A protein surface rich in hydrocarbon side chains poses a particular chemical problem. It offers few hydrogen-bonding groups to steer a partner, so a binder must cover it with a matching shape while remaining folded and soluble. Our target, Protein GrpE from Eubacteriales, presents such a site along its helices. All structures and binding effects here were evaluated by computer modelling, and none was measured.

The target sequence is: MNRLRGDEVTKEKIQEQSKETLQSAEQAVESESYIDAAEDAKEQQDGNGQSAETDDPVELKRRLADKSAESEEYYNRMVRLQADYDNLRRRSRLEREELLKYGSEQLIKAILPVLDNFERALASAGDGGEKFVSGVEMIHRQLKDVLNNEGVSPIPAVEEPFDPNLHDAVMQVEDSGKEENTIVEELRKGYFFKGKVIRPSMVKVAKS

The starting design, a minibinder of 77 residues, is: SDSDELKKMVFELLAEILELIMKRFSENGGHSDAKSRVLSRLREVIKEFEEAAKKGDISLPKFKKVFDVIVEAIKKV

The predicted pose of the binder on its target:
């Protein structure tokens, strides 16, 4: 019976933890204070040491047992609150870490169409020998390198098997000479961001 | 000339990236002092870039200067 209760060890740990929990609970116990305030009002109105009729040894033992049970209930409630608080803190930390990891996703998604247009502009320039064109090509390469260092990488497409998690098949091509479901052309580059697909590749796939 | 056309196209693309970054910072914090300082910096850079374009002073060093600002902003968003 009492081996299920390591009361001395448990009480020492909980007294140390209850100082921290009590400080937090004073701020977060507003809903419980409704119930506790009503119960405290009743008990103060009754007055523990003011009932001389309850100086009977049998009645005093019963009141001591009631107060001990009440104390144990508050103790157990405090233990549960500590566990709930620890779980909430851990979950909040994990959510914050995830937001920091993906905080730039919306900006990167918006930059991708501009990057597409950058590549189209370079392709239409036609003359890769001019210093200005070569300088712009260098800037474009550096932008792709910076995005890659931030976790943005192209999705492999041409000559790969079609994967609906990675690619968006907008056309099928007959008589391509390729196996069915092989990507024959990439119409628009897709990208990962930190392992997540933020834009699928638009592709043509072989139809046997 | 084809070189002048490419300069205009690259100018417009870099300016568009700057505007996207500025919009992103505006959406994330209306009254943060840190956000206001970043927005003021971005507006200043965009204004300088547009003024250079009006004067026909579009050069590789100016594109690189703007690109460096874009790189730092991407890291901070």
């Amino acid at each position: 019976m009492n081996r299920l209760r390591g009361d001395e060890v448990t009480k020492e740990k909980i007294q140390e933890q209850s100082k921290e929990t009590l400080q937090s609970a004073e701020q977060a116990v507003e809903s419980e204070s409704y119930i506790d305030a009503a119960e405290d009002a009743k008990e103060q109105q009754d007055g523990n040491g003011q009932s001389a009729e309850t100086d009977d040894p049998v009645e005093l033992k019963r009141r001591l047992a009631d107060k001990s049970a009440e104390s144990e209930e508050y103790y157990n409630r405090m233990v549960r609150l500590q566990a709930d608080y620890d779980n909430l803190r851990r979950r909040s930390r994990l959510e914050r870490e995830e937001l920091l990891k993906y905080g730039s996703e919306q900006l990167i998604k918006a930059i991708l169409p501009v990057l597409d247009n950058f590549e189209r502009a370079l392709a239409s320039a036609g003359d890769g020998g001019e210093k200005f064109v070569s300088g712009v090509e260098m800037i474009h390469r550096q932008l792709k390198d910076v995005l890659n260092n931030e976790g943005v990488s192209p999705i492999p497409a041409v000559e790969e098997p079609f994967d609906p998690n990675l690619h968006d098949a907008v056309m099928q091509v007959e008589d391509s000479g390729k196996e069915e479901n092989t990507i024959v052309e990439e119409l628009r580059k897709g990208y990962f961001f930190k392992g997540k697909v933020i834009r699928p590749s638009m592709v043509k796939v072989a139809k046997s | 000339s084809d070189s002048d056309e490419l300069k205009k196209m690259v100018f417009e693309l870099l300016a568009e990236i700057l505007e996207l970054i500025m919009k992103r910072f505006s959406e994330n914090g209306g009254h943060s002092d840190a956000k206001s300082r970043v927005l003021s910096r971005l507006r200043e850079v965009i204004k300088e870039f547009e003024e250079a374009a009006k004067k026909g002073d579009i050069s590789l060093p100016k594109f690189k200067k703007v690109f460096d600002v874009i790189v730092e902003a991407i890291k901070k968003v």

The binder meets the target mainly through helices 1 and 3. Every residue numbered above 100 belongs to the target. Each trial edits the best design so far, called the template, and is judged against it.

We begin with E16V. The binder's Glu16, in helix 1, lies against the target's Val114. Following E16V, the target is predicted to be bound far worse than by the template. The model cannot place the variant reliably. Valine might seem a natural partner for valine, but it branches close to the backbone and favors helices less than glutamate does, which may be the cost here.

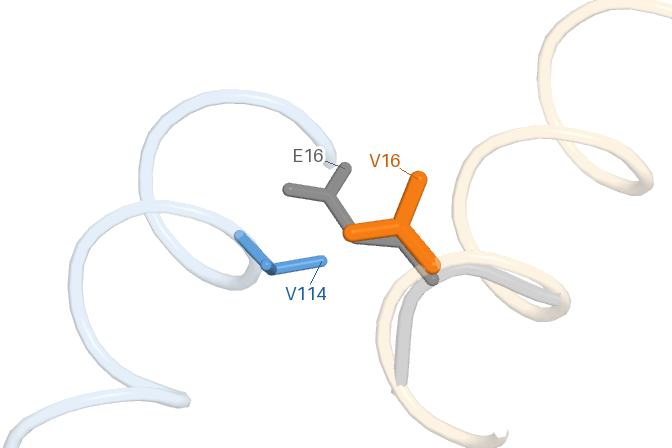
E16V, laid onto the earlier pose near the target's Val114, with the old side chain gray, the new one orange and target residues blue. Only one of the repeated predictions is pictured each time, with dashes for its possible hydrogen bonds; the description keeps to bonds found in a majority of the models.

Next comes L60Q, in helix 3, where the binder's Leu60 covers the target's Phe132 and Gly135. The predicted annotation for L60Q is strongly affinity-reducing. Gln60 only grazes Met138, and the binder shifts: Val10 reaches Phe118 and Phe63 reaches Ile139, while Leu6 leaves Val133. A polar amide is probably a poor cover for an aromatic ring and the surface a glycine leaves exposed.

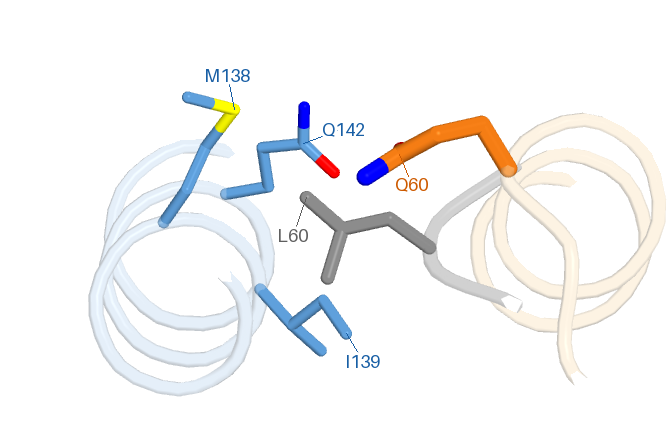
L60Q, with the old binder laid onto the new pose, beside the target's Met138, Ile139 and Gln142.

K7L replaces a helix 1 lysine that rests on the target's Phe132. The way I read the prediction, K7L is a large loss for binding. No dependable bound structure emerges. Lysine can lay its long carbon chain along a ring while keeping its charge in water, and the shorter, branched leucine may be unable to fill that role.

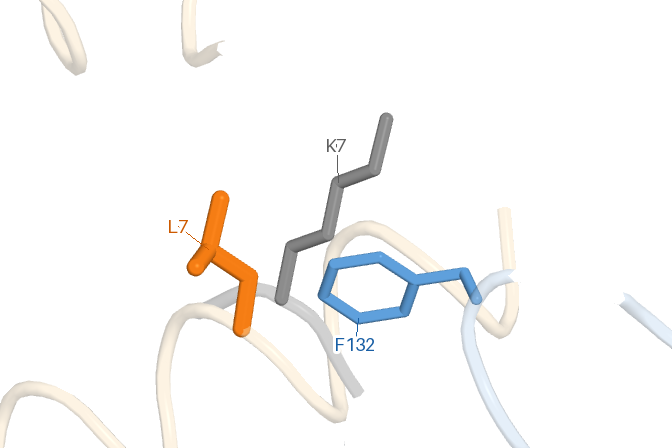
K7L, laid onto the earlier pose beside the target's Phe132.

L20K and I21P arrive together in helix 1. The binder's Leu20 contacts the target's Ala110 and Ile111, and Ile21 contacts Leu107. For this variant, the predicted affinity declines sharply. Its position on the target becomes uncertain. Lysine brings charge to a nonpolar patch, and proline lacks the backbone NH that a helix needs, so either edit could be responsible.

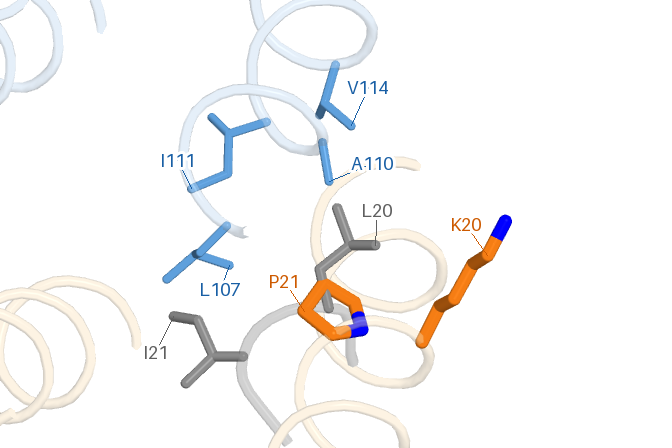
L20K and I21P, laid onto the earlier pose near the target's Leu107, Ala110, Ile111 and Val114.

L20M changes only the leucine over the target's Ala110 and Ile111. Following L20M, the target is expected to be bound worse than by the template. Met20 keeps both partners and also reaches Val114, so touching more need not mean fitting better. Flexible methionine may give up more freedom on binding, or fill the space less snugly.

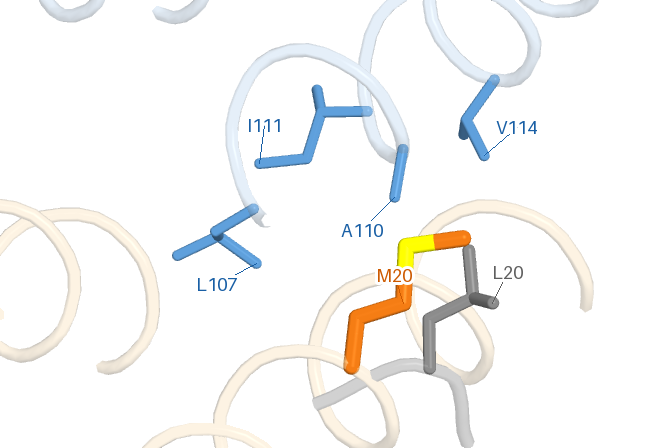
L20M beside the target's Leu107, Ala110, Ile111 and Val114.

F67Y adds a hydroxyl to a helix 3 ring that sits among the target's Ile139, Gln142 and Leu143. The computed annotation for F67Y is strongly affinity-reducing. The model finds no trustworthy arrangement for the complex. A buried hydroxyl needs both room and a hydrogen-bond partner, and this spot may lack one or both.

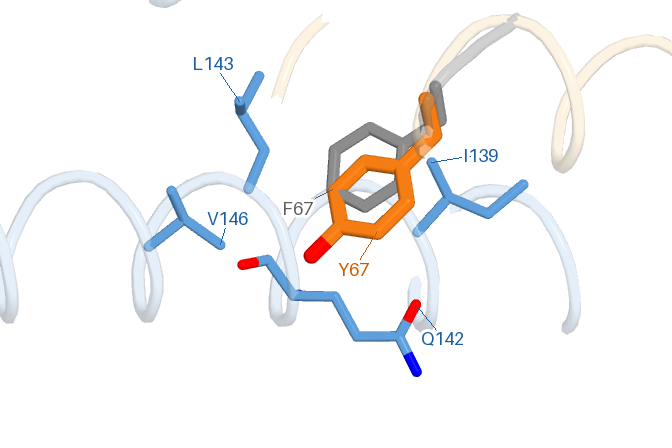
F67Y among the target's Ile139, Gln142, Leu143 and Val146.

S26E alters a helix 1 serine that has no lasting contact with the target. As I see it, S26E is a predicted gain for binding, and the variant becomes the template. Glu26 makes no lasting contact either, so the interface does not explain the result. One possibility is that glutamate, a better helix former than serine, steadies the binder.

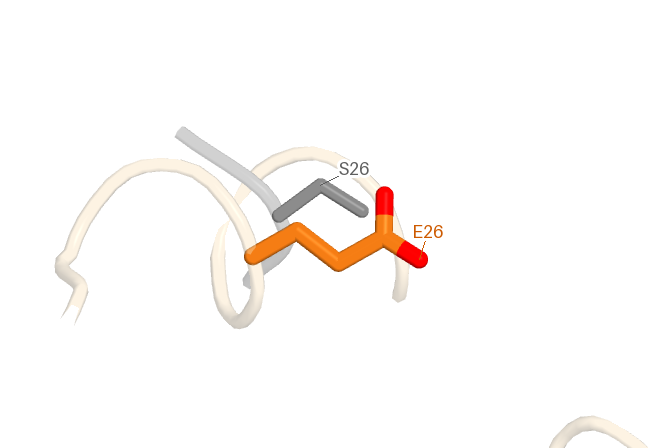
S26E, with no target residue near enough to be drawn.

L20F returns to the binder's leucine over the target's Ala110 and Ile111. For the L20F variant, the modelled affinity falls steeply. The binder no longer settles convincingly on the site. A rigid ring may be too bulky here, and together with the methionine result this suggests that leucine's particular shape matters beyond its hydrophobicity.

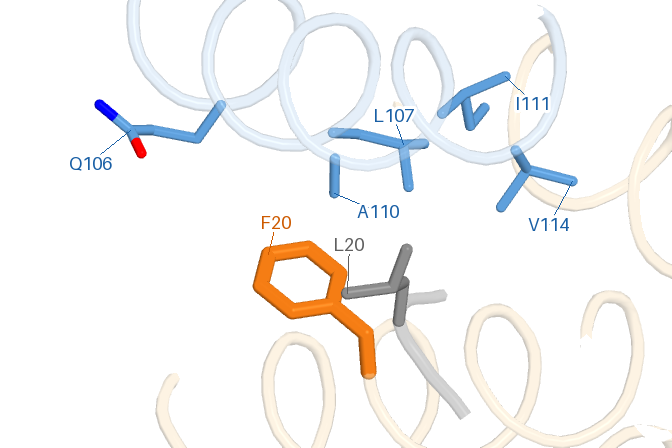
L20F near the target's Gln106, Leu107, Ala110, Ile111 and Val114.

I21V trims one carbon from the binder residue that meets the target's Leu107. After I21V, the target should be bound about as well as by the template, according to the model, and the edit is not kept. Val21 still touches Leu107, so isoleucine's extra carbon apparently adds little.

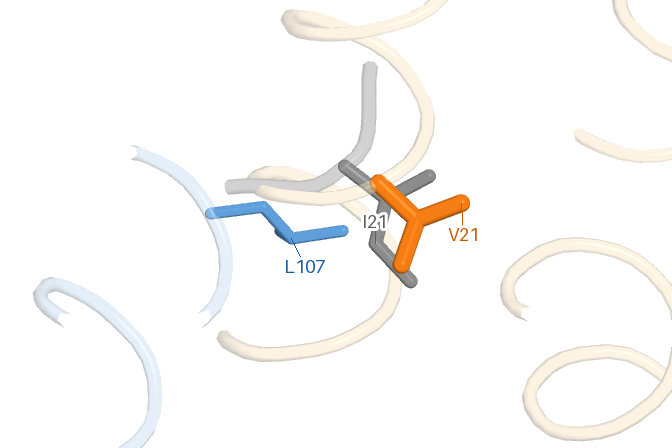
I21V beside the target's Leu107.

L6F and R24Y change opposite ends of helix 1. In the template, Leu6 touches the target's Ala121, Phe132 and Val133, while Arg24 hydrogen-bonds to the backbone of Gly103. The predicted annotation for the pair is affinity-enhancing, and both edits enter the template. Phe6 keeps those partners and adds Leu122, Ala125 and Val136. Tyr24 trades the hydrogen bond for packing against Gly103, Ser104 and Leu107, while the binder's Ile74 loses touch with Glu150. Both rings plausibly bury more surface, but neither edit is tested alone, so the credit cannot be divided.

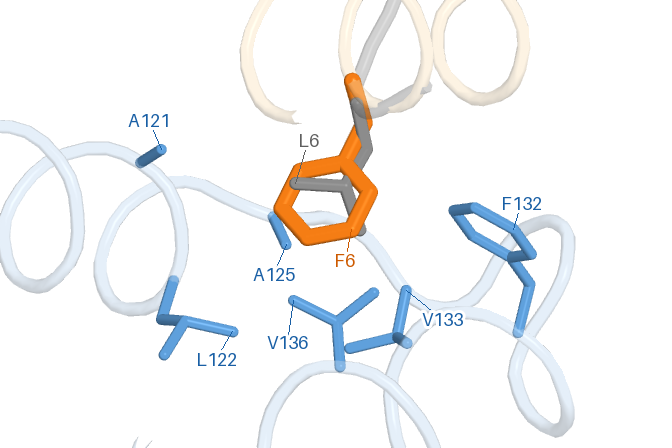
L6F among the target's Ala121, Leu122, Ala125, Phe132, Val133 and Val136.

I21L moves the branch point of the binder side chain facing the target's Leu107. To my eye, the model makes I21L a gain for binding, and it is carried forward. Leu21 still meets Leu107, and across the binder Ile74 picks up Leu147. Leucine suits helices better than isoleucine or valine does, and its shape may also let helices 1 and 3 seat more closely on the target.

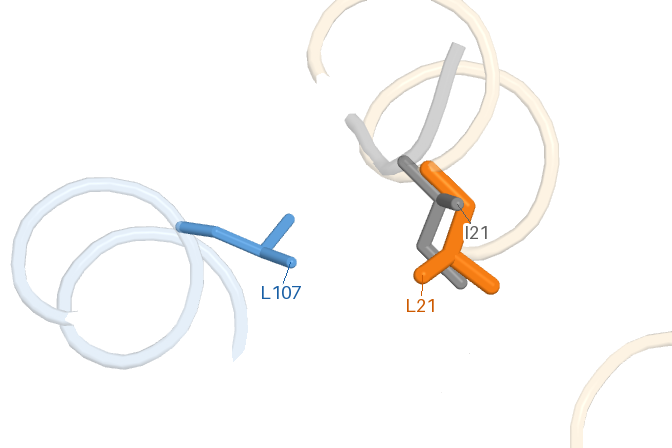
I21L beside the target's Leu107.

I74N edits that helix 3 isoleucine, now lying on the target's Val146 and Leu147. For the I74N variant, the computed affinity drops a long way. The model offers no credible placement. Asparagine's amide would probably have to shed water against side chains that cannot hydrogen-bond to it, and it is a weak helix former too.

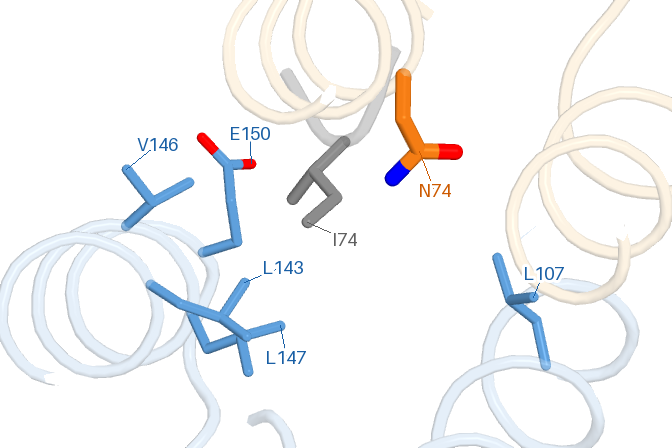
I74N, laid onto the earlier pose near the target's Leu107, Leu143, Val146, Leu147 and Glu150.

M9E puts a charge in helix 1 where the binder's Met9 touches the target's Ala121. Following M9E, the target is predicted to be bound about as well as by the template, which stays unchanged. Glu9 retains the Ala121 contact, and the binder's Ser3 gains a hydrogen bond to Glu130. This position probably lies at the rim, where the carbon chain can touch the target while the charge stays wet.

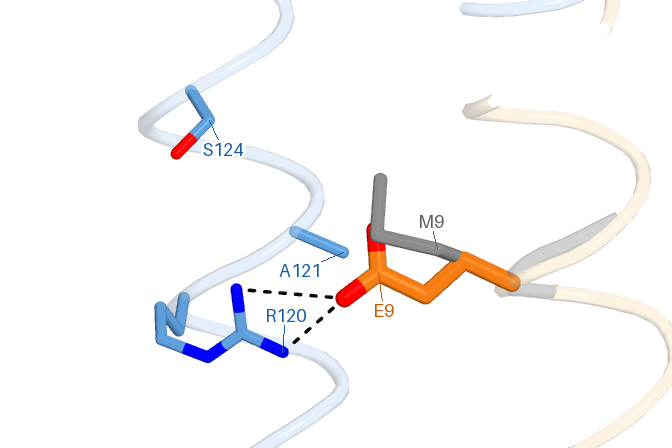
M9E near the target's Arg120, Ala121 and Ser124.

D68N removes the charge from a helix 3 aspartate with no persistent target contact. The modelled annotation for D68N is affinity-neutral, and the template keeps Asp68. Asn68 also stays clear of the target, so a swap of similar size probably has little to disturb.

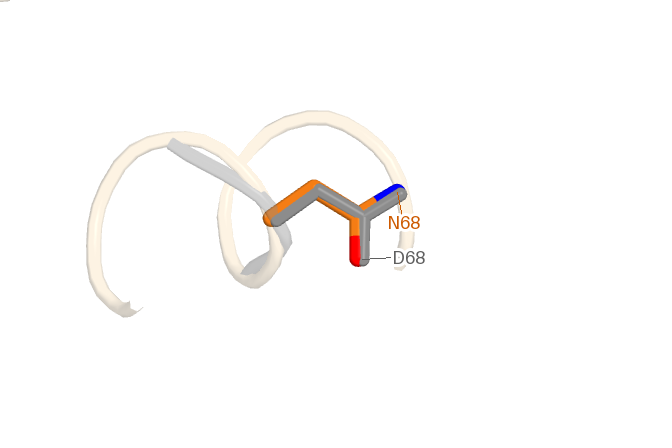
D68N, with no target residue close enough to show.

L21S puts a small polar residue in place of the binder's leucine against the target's Leu107. My reading of the prediction is that L21S is a heavy loss for binding. Ser21 hardly reaches Leu107, and nearby Tyr24 loses Ser104. Since valine, isoleucine and leucine all maintain the Leu107 contact, this position seems to need some nonpolar bulk, perhaps also to support the tyrosine.

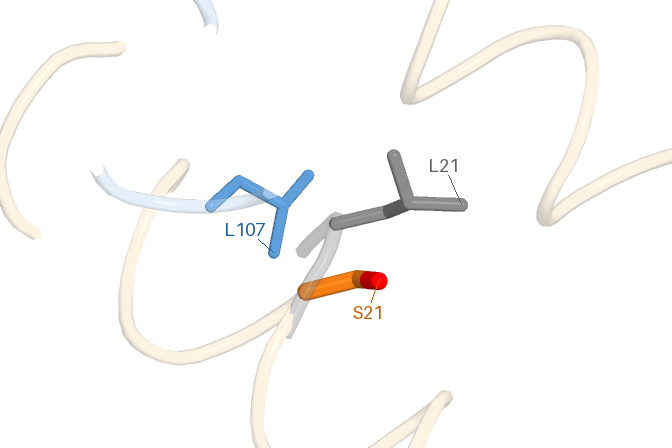
L21S beside the target's Leu107.

M9E returns, this time with F63L in helix 3. The binder's Met9 touches the target's Ala121, and Phe63 touches Phe132. For this variant, the predicted affinity holds roughly steady, and neither edit is adopted. Glu9 keeps Ala121 and forms a salt bridge with Arg120, while Leu63 keeps Phe132. As M9E alone is also neutral, position 63 seems not to require a ring. The salt bridge brings no evident net gain, perhaps because water competes for exposed charges.

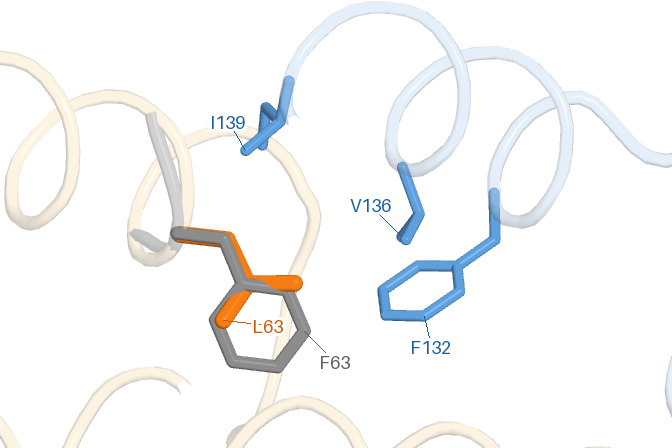
F63L near the target's Phe132, Val136 and Ile139.

L13F enlarges a helix 1 residue that lies against the target's Val114, Asn117 and Phe118. With L13F, the target is expected to be bound about as well as by the template, so Leu13 stays. Phe13 keeps those partners and adds Ala121, but the binder's Leu14 loses Phe118. The gain and the loss may simply cancel.

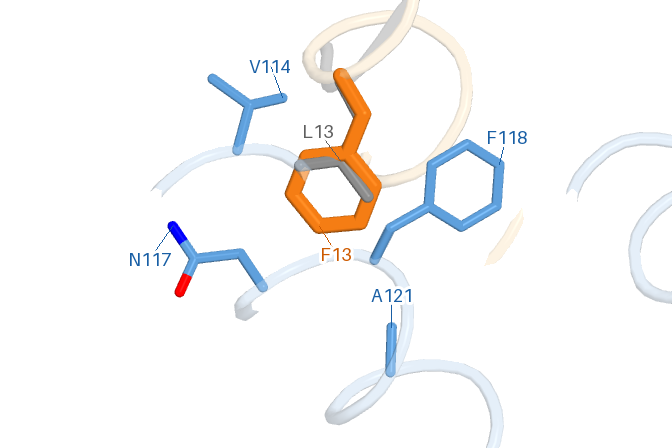
L13F among the target's Val114, Asn117, Phe118 and Ala121.

The best design overall carries L6F, I21L, R24Y and S26E. It is predicted to bind far better than the starting design, and the model is confident of its interface.

Its sequence is: SDSDEFKKMVFELLAEILELLMKYFEENGGHSDAKSRVLSRLREVIKEFEEAAKKGDISLPKFKKVFDVIVEAIKKV

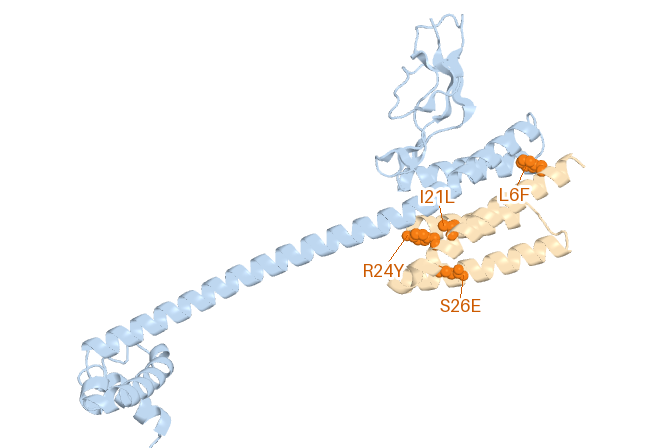
The whole final complex, with the target pale blue, the binder pale orange and side chains that differ from the start as orange spheres.

For this target, the predictions favor a continuous, closely fitted nonpolar face. On the binder's helix 1, they favor Leu20 over the target's Ala110 and Ile111, and an aliphatic residue at 21, preferably leucine, against Leu107. They favor Phe6 and Tyr24 as a pair, one in the pocket around Ala121 and Phe132, the other over Gly103 to Leu107. Val10, Leu14 and Ile17 complete this face, though none is edited here. On helix 3, the predictions favor Leu60 over Phe132 and Gly135, Phe67 against Ile139 and Leu143, and Ile74 on Val146 and Leu147. Binder positions 13 and 63 appear to accept either leucine or phenylalanine.

Long, charged side chains also have a place. The predictions favor keeping Lys7 beside the target's Phe132 and Glu16 beside Val114, tolerate glutamate at binder position 9, and prefer it to serine at 26, away from the target. They disfavor polar replacements at binder positions 21, 60 and 74, a hydroxyl on Phe67, methionine or phenylalanine at 20, and the branched hydrocarbons tried at 7 and 16. A proline within helix 1 is best avoided on general chemical grounds. Added contacts alone do not guarantee better predicted binding, so judge each side chain by how it fits its own patch of the target.